Redesigning a minibinder against a PRELI/MSF1 domain-containing protein

The target is a PRELI/MSF1 domain-containing protein from Pentapetalae.

Target sequence: MVKAYKQEYTYRHPWERVTSASWRKFADPENKRTLSHILEVDTLNHKLDSNSGKLYTTRAITIHAPGPWFVRKIIGQDICHCVESTVVDGHSRSMQLTTRNISLQKFIEVQEKIRYDPHPDNPESWTLCRQETSIQIKPLSALASMAEKVEQRCAERFVQNSAKGREVMERICKYLEAESGGISL

Starting minibinder: PSELEKEVERNREKYERIFRALLNGEKVKLSGREMKVFLVYLYKNVSLREVMRLLDTREEIGDEEMAKYIRGVLPYKAFGDFELFLEAVERLPD

Predicted starting complex, target first:
């Protein structure tokens, strides 16, 4: 069964500030303490489509996600490898990130989509974040008989990690605002 | 600093004049190297909103060659990661 979680959040910051914050979210040591489940982030490539002006990026993310003892007994590891794919259109001011696990695929599929757009109520000053996370426990996996418990644990982690992510984003946006004197550079 | 950054600083007035000329609807031919330096100038010295305005001007007059280059500056400025942008610029032909 696929379970989906949706959230919206308004950043009271212009789109370009929010996109910059999103890109540098994992860089600052203080932010790494808040996001301690993120062990490593590596940019694998970036490619500009010069005709459309869309920038495509790929980052590899290593996550520490220990499960309950019964999950660890089946999976045998606490580390998950994910890929983040991003499309940024600077002219239309749209950014979408899609993150998927590439390890543990025989047990679980997790996909997270985050989209940043200028907020319709105040497009020059605010940014609308829409987030959707889907979780599928593989029906033929050893985890299938425990799918409800695993999904509940994942839901709890989703809520916690979403809140931590927003905290980091707000902190970076505030820093960028002060650095520019309150004007986006 | 990269060689492109140094070249921007040594020729700041030249590239500012090019920027202003393009905003006024003029067409300006740049060599491959001059284009690279101009793109770095736009990244470092021109706000994202002003780069968007420049792009709109280029599209309005049908200067598609210039528009293609300028269009690419926008997403890299949105990320705010200059080294990533510099990698992309250095891939362009001289």
């Amino acid at each position: 069964m696929v379970k989906a979680y949706k959230q919206e959040y308004t950043y009271r910051h212009p789109w370009e500030r929010v996109t910059s914050a999103s890109w540098r979210k994992f860089a600052d040591p203080e932010n790494k303490r808040t996001l301690s489940h993120i062990l490593e982030v590596d940019t694998l490539n970036h490619k500009l489509d010069s005709n459309s002006g869309k920038l495509y990026t790929t980052r590899a993310i290593t996550i520490h996600a220990p499960g309950p003892w019964f999950v660890r007994k089946i999976i045998g590891q606490d580390i998950c490898h994910c890929v983040e794919s991003t499309v940024v259109d600077g002219h239309s001011r749209s950014m979408q990130l899609t993150t998927r696990n590439i390890s543990l695929q025989k047990f679980i599929e997790v996909q997270e989509k985050i989209r940043y757009d200028p907020h319709p109520d105040n497009p020059e000053s605010w940014t609308l974040c829409r987030q959707e996370t889907s979780i599928q426990i593989k029906p033929l996996s050893a985890l299938a008989s425990m799918a409800e418990k695993v999904e509940q644990r994942c839901a709890e982690r989703f809520v916690q990690n979403s809140a931590k992510g927003r905290e980091v984003m707000e902190r970076i946006c505030k820093y960028l605002e002060a650095e520019s004197g309150g004007i986006s550079l | 600093p990269s060689e492109l950054e140094k070249e921007v600083e040594r020729n700041r007035e030249k590239y500012e004049r090019i920027f202003r000329a393009l905003l006024n609807g003029e067409k300006v031919k740049l060599s491959g190297r001059e284009m690279k330096v101009f793109l770095v100038y736009l990244y470092k010295n021109v706000s994202l909103r002003e780069v968007m305005r420049l792009l709109d001007t280029r599209e309005e007059i049908g200067d598609e060659e210039m528009a293609k280059y300028i269009r690419g500056v926008l997403p890299y400025k949105a990320f705010g990661d200059f080294e990533l942008f510099l990698e992309a610029v250095e891939r362009l032909p001289d």

Every structure and every effect on binding described here is computed rather than measured.

What do p.Val46Ser and p.Asp81Glu do to the starting design? Both sit in binder loops: Val46 has no lasting contact with the target, while Asp81 lies against target Trp23 and hydrogen-bonds to it.

Prediction: The variant is far less likely to bind, by the model, and has no reliable placement on the target. The longer glutamate may fit poorly beside Trp23, but either replacement could be responsible. The starting design remains the current lead.

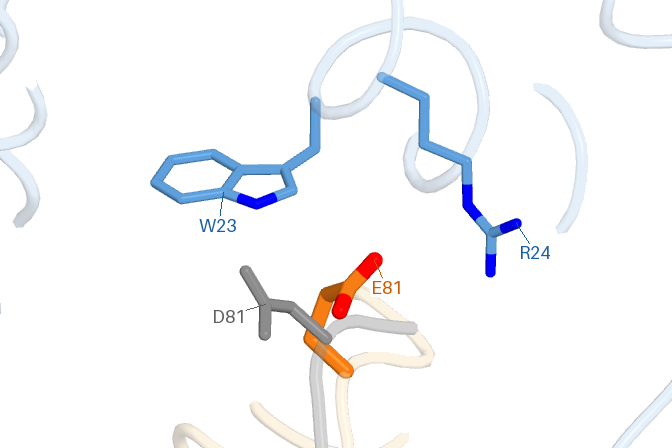
Binder p.Asp81Glu beside target Trp23 and Arg24, with the old side chain in gray, the new one in orange and target residues in blue. Each close-up shows one of several predicted models, with close polar atoms joined by dashes; the description keeps to bonds found in a majority of the models.

How does p.Lys68Arg fare? In binder helix 4, Lys68 rests on target Ser50 and hydrogen-bonds to its loop neighbor Asn51.

Prediction: Predicted affinity increases, and this variant becomes the current lead. Arginine keeps the positive charge but only grazes those two residues, so the contacts do not explain the gain.

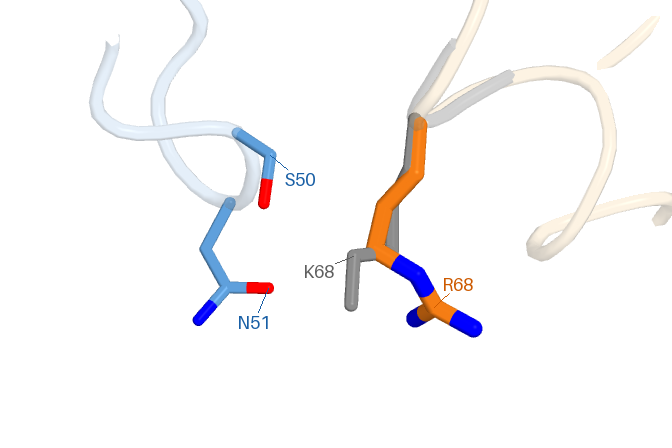
Binder p.Lys68Arg beside target Ser50 and Asn51.

What happens with p.Pro75Gly? Binder Pro75, in helix 4, sits against Leu55 and Val88 on the target's strands.

Prediction: A much weaker binder is expected, with no dependable pose, and the current lead stands. Removing the proline ring probably costs nonpolar packing that the otherwise unchanged binder does not make up.

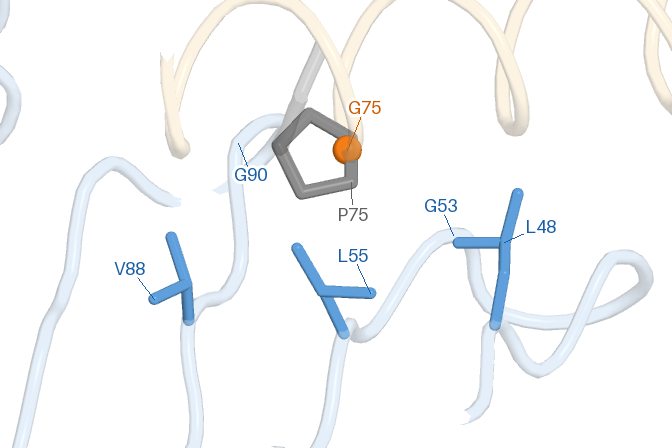
Binder p.Pro75Gly near target Leu55, Val88 and Gly90.

What is the effect of p.Asp56Glu? Asp56, in binder helix 3, hydrogen-bonds to His91 in a target loop.

Prediction: Predicted affinity decreases, so aspartate stays. Glu56 makes only slight contact with His91. Since the charge is the same, the extra methylene group probably puts the carboxylate out of position for the hydrogen bond.

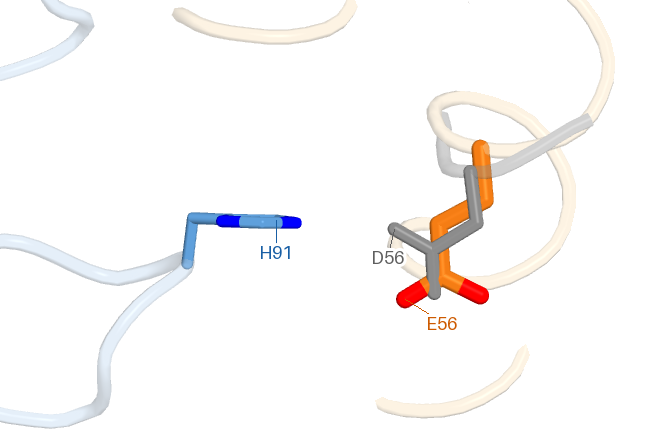
Binder p.Asp56Glu beside target His91.

How does the design respond to p.Leu84Ala? Binder Leu84, in helix 5, lies against target Trp23 and His46.

Prediction: By the model, binding is much less likely, and no convincing complex forms. Alanine is probably too short to cover the two rings as leucine does. The replacement is dropped.

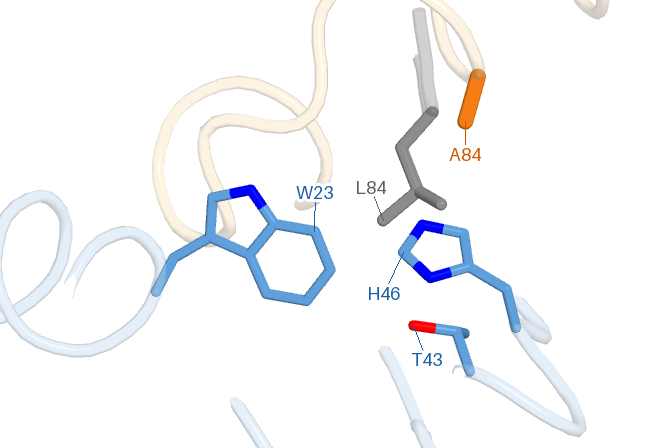
Binder p.Leu84Ala with target Trp23, Thr43 and His46.

What about p.Pro75Arg? This again replaces the binder proline that meets target Leu55 and Val88.

Prediction: Predicted affinity decreases sharply, the pose is uncertain, and the current lead is unchanged. A long, charged side chain is probably hard to accommodate against two hydrophobic residues, which offer it nothing in exchange for the water it sheds.

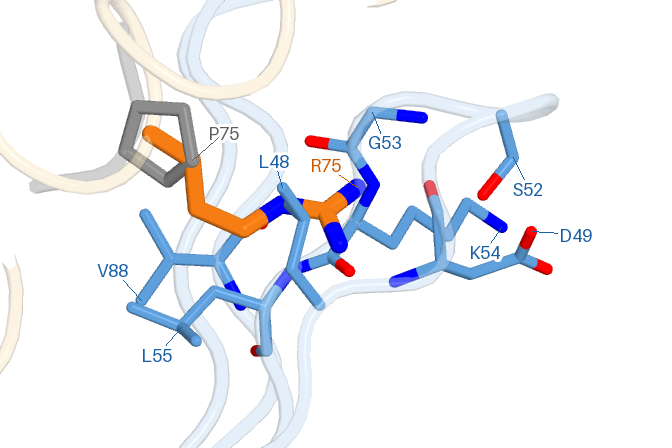
Binder p.Pro75Arg, overlaid on the earlier pose, near target Leu48, Leu55 and Val88.

What follows from p.Tyr76Glu with p.Glu87Ala? Binder Tyr76 in helix 4 and Glu87 in helix 5 both hydrogen-bond to target His46, and the tyrosine also leans on target His46 and Leu55.

Prediction: This variant is expected to be a far weaker binder and is set aside. It has no trustworthy pose. Losing both hydrogen-bonding side chains, one of them aromatic, is a plausible cause, though the two effects cannot be separated.

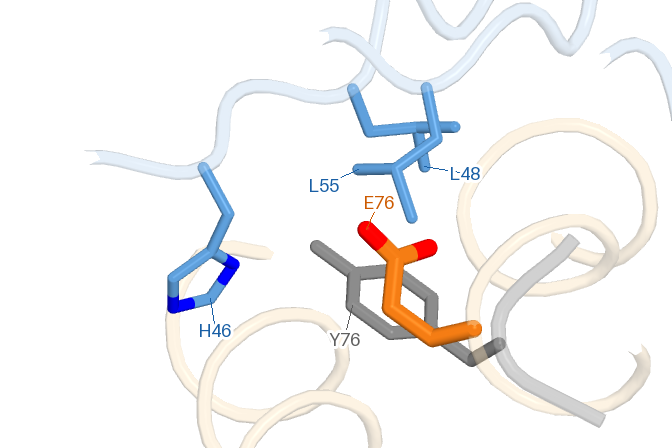
Binder p.Tyr76Glu, overlaid on the earlier pose, with target His46, Leu48 and Leu55.

How do p.Arg49Glu and p.Leu74Tyr fare together? Binder Arg49, in helix 3, forms salt bridges with target Glu16 and Glu124, bonds to the latter's backbone and lies near the like-charged target Arg93. Binder Leu74, in helix 4, covers target Gly90 and His91.

Prediction: There is a large decrease in predicted affinity, with no settled pose, and neither replacement is kept. Glu49 may be repelled by the two target glutamates, or tyrosine may crowd the loop.

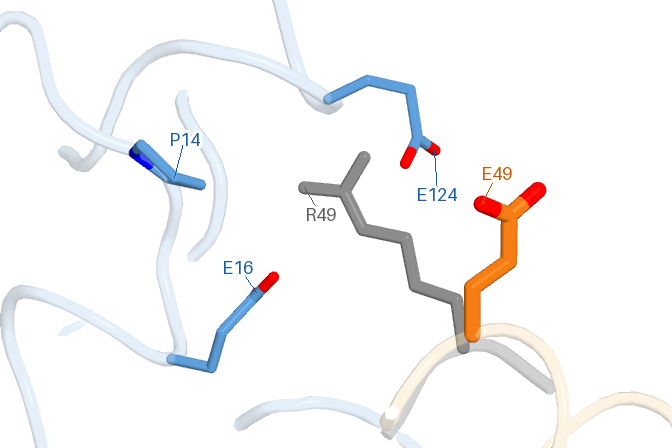
Binder p.Arg49Glu, overlaid on the earlier pose, near target Pro14, Glu16 and Glu124.

What do p.Arg71His and p.Phe79Leu do in helix 4? Binder Arg71 hydrogen-bonds to the backbone of target Asn51 and touches target Gly53. Binder Phe79 nestles among target Trp23, Leu55, Thr57, Val88 and Met95.

Prediction: The pair is far less likely to bind, by the model, and the current lead holds. The binder moves to another site, where His71 skims target Lys106, Phe107, Pro139 and Ser141. Leu79 meets target Val150, Arg153 and Cys154, and its backbone bonds to target Arg157. The move suggests that this combination fits the original site poorly, without singling out either replacement.

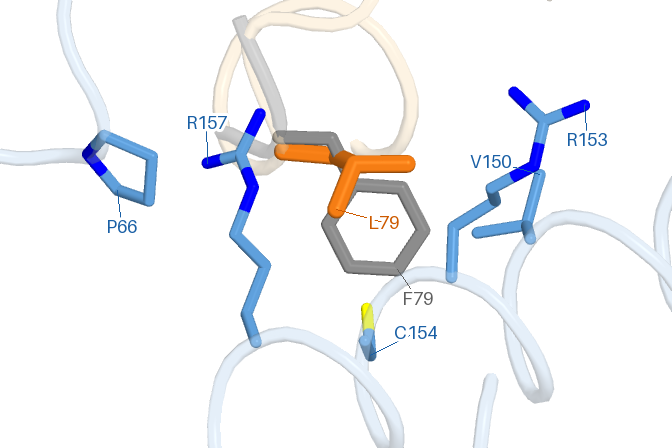
Binder p.Phe79Leu, with the old binder overlaid on the variant's pose, near target Val150, Arg153, Cys154 and Arg157.

What does p.Phe79Gln do? It replaces the same binder ring, seated in the largely nonpolar pocket around target Trp23, Leu55 and Val88.

Prediction: Predicted affinity decreases steeply, and the variant, which finds no clear placement, is discarded. Burying a polar amide in these greasy surroundings is probably costly.

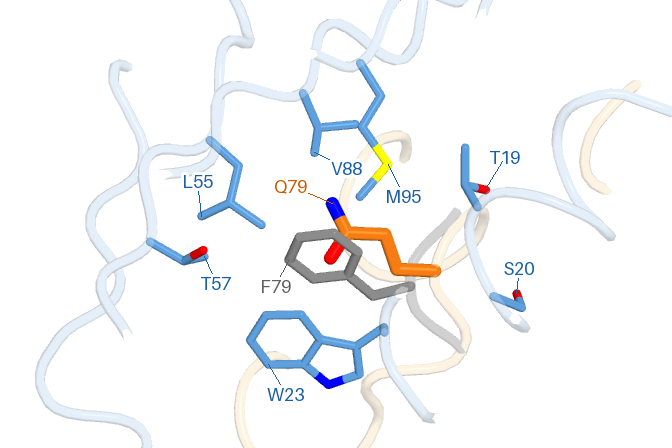
Binder p.Phe79Gln, overlaid on the earlier pose, among target Trp23, Leu55, Thr57, Val88 and Met95.

What comes of p.Arg68Tyr plus p.Tyr76Phe? Binder Arg68 brushes target Ser50 and Asn51, while binder Tyr76 lies on target Leu55 and His46 and hydrogen-bonds to the histidine.

Prediction: The expected result is a much weaker binder with no reliable pose, so both residues stay as they are. Phenylalanine lacks the hydroxyl for the His46 bond, which may matter, but tyrosine at position 68 could also be to blame.

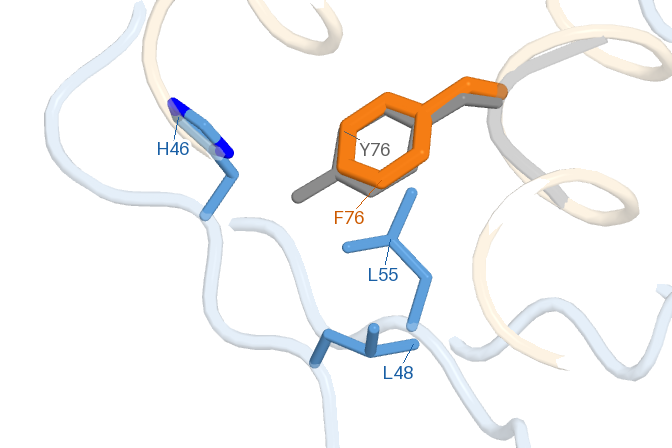
Binder p.Tyr76Phe, overlaid on the earlier pose, beside target His46, Leu48 and Leu55.

How about p.Asp56Thr with p.Gly72Met? Binder Asp56 hydrogen-bonds to target His91, and binder Gly72, in helix 4, just reaches target Leu48.

Prediction: The model makes this variant much less likely to bind and cannot place it with confidence. Threonine may fail to keep the hydrogen bond, or methionine may need room that glycine does not. Neither is carried forward.

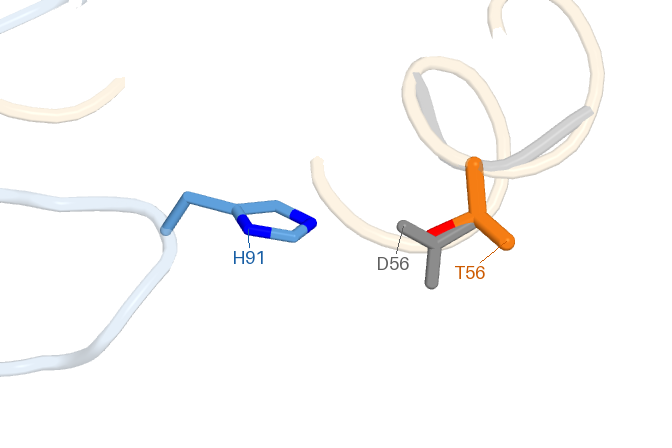
Binder p.Asp56Thr, overlaid on the earlier pose, beside target His91.

What is the effect of p.Leu55Glu and p.Arg71Tyr? The binder's own Leu55, in helix 3, rests on target His91, while its Arg71 engages target Gly53 and the backbone of target Asn51.

Prediction: Predicted affinity decreases greatly, leaving the pose unresolved and the current lead in place. Glutamate may be a poor substitute for leucine's nonpolar surface, and tyrosine may not reproduce arginine's backbone bond.

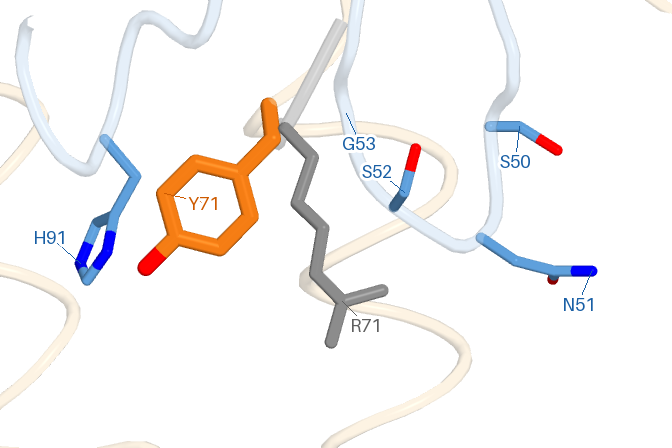
Binder p.Arg71Tyr, overlaid on the earlier pose, near target Asn51, Gly53 and His91.

What happens when p.Pro75Gly joins p.Phe79Leu? Binder Pro75 and Phe79 lie one helical turn apart and both touch target Leu55 and Val88, with Phe79 also reaching target Trp23, Thr57 and Met95.

Prediction: This variant is expected to be a stronger binder and becomes the current lead. Gly75 lightly contacts target Leu55, Val88 and Gly90, while Leu79 sits against target Trp23 and Leu55. Elsewhere, binder Ser47 gains contact with target Leu185 and binder Leu84 with target Thr43, while binder Arg91 loses its hydrogen bond to the backbone of target His46.

The glycine alone sharply lowers predicted affinity, so its effect depends on position 79. Two smaller residues may let the helix settle in a way that one does not, though the contacts do not establish this.

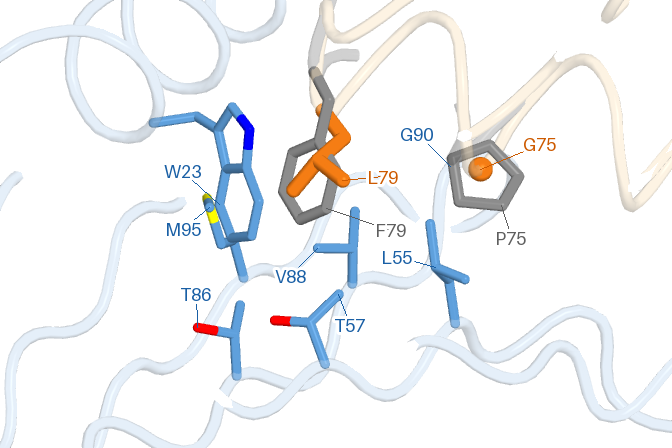
Binder p.Pro75Gly and p.Phe79Leu with target Trp23, Leu55, Thr57, Val88 and Gly90.

How do p.Leu74Gln and p.Asp81Asn fare? Binder Leu74 lies over target Gly90 and His91, and binder Asp81 touches and hydrogen-bonds to target Trp23.

Prediction: Binding becomes far less likely, by the model, with no dependable complex, and the pair is dropped. Polar glutamine may cover the target loop less well than leucine, though a cost from asparagine cannot be excluded.

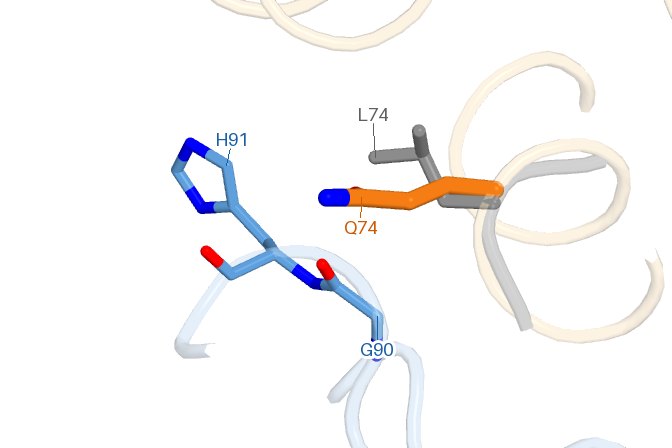
Binder p.Leu74Gln, overlaid on the earlier pose, beside target Gly90 and His91.

What do p.Leu48Phe and p.Asp81Ser do? Binder Leu48, in helix 3, makes only glancing contact with target Glu16, Gly90 and Leu185, while binder Asp81 is hydrogen-bonded against target Trp23.

Prediction: Predicted affinity increases, making this the current lead. Phe48 presses against target Trp15, Glu16, Gly90 and Arg93, and Ser81 touches Trp23 without the hydrogen bond. Binder Leu79 now reaches target Thr57, binder Ser47 leaves target Leu185, and the backbone of binder Ala78 loses one of its hydrogen bonds to target Ser20. The larger ring plausibly fills space that leucine leaves open, but serine may share the credit.

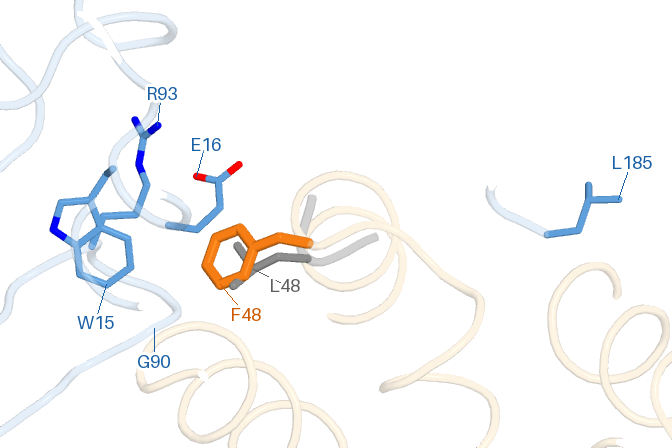
Binder p.Leu48Phe among target Trp15, Glu16, Gly90 and Arg93.

That variant is the best overall. It carries p.Leu48Phe, p.Lys68Arg, p.Pro75Gly, p.Phe79Leu and p.Asp81Ser, has a confidently modelled interface, and is expected to be a far stronger binder than the starting design.

Final sequence: PSELEKEVERNREKYERIFRALLNGEKVKLSGREMKVFLVYLYKNVSFREVMRLLDTREEIGDEEMARYIRGVLGYKALGSFELFLEAVERLPD

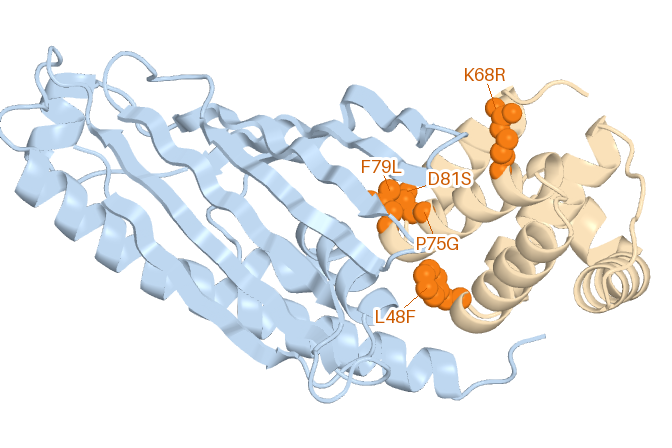
The whole final complex, with the target in pale blue, the binder in pale orange and side chains that differ from the start as orange spheres.

What does this target want from a binder? The predictions favor a nonpolar center on helix 4, with binder Leu79 against target Trp23, Leu55 and Thr57. Next to it, binder Ala78 touches target Trp15, and the binder backbone at positions 77 and 78 hydrogen-bonds to the target helix at Thr19 and Ser20. Gly75 and Leu79 are favored as a pair, so they are best adopted together.

Around that center, the favored design meets each of two target histidines with both packing and hydrogen bonds: binder Tyr76, Leu84 and Glu87 surround target His46, while binder Met52, Leu55, Asp56 and Leu74 surround target His91. Single replacements support a sizeable hydrophobic residue at binder position 84, the short acid at 56 and arginine at 68. An aromatic ring at 48 and a small serine at 81 are supported only in combination.

The predictions argue against arginine at binder position 75, glycine there while Phe79 remains, glutamine at 79, alanine at 84 and glutamate at 56. With less certainty, since the evidence comes from paired replacements, they also favor leaving binder Arg49, Leu55, Arg71, Gly72, Leu74, Tyr76 and Glu87 alone.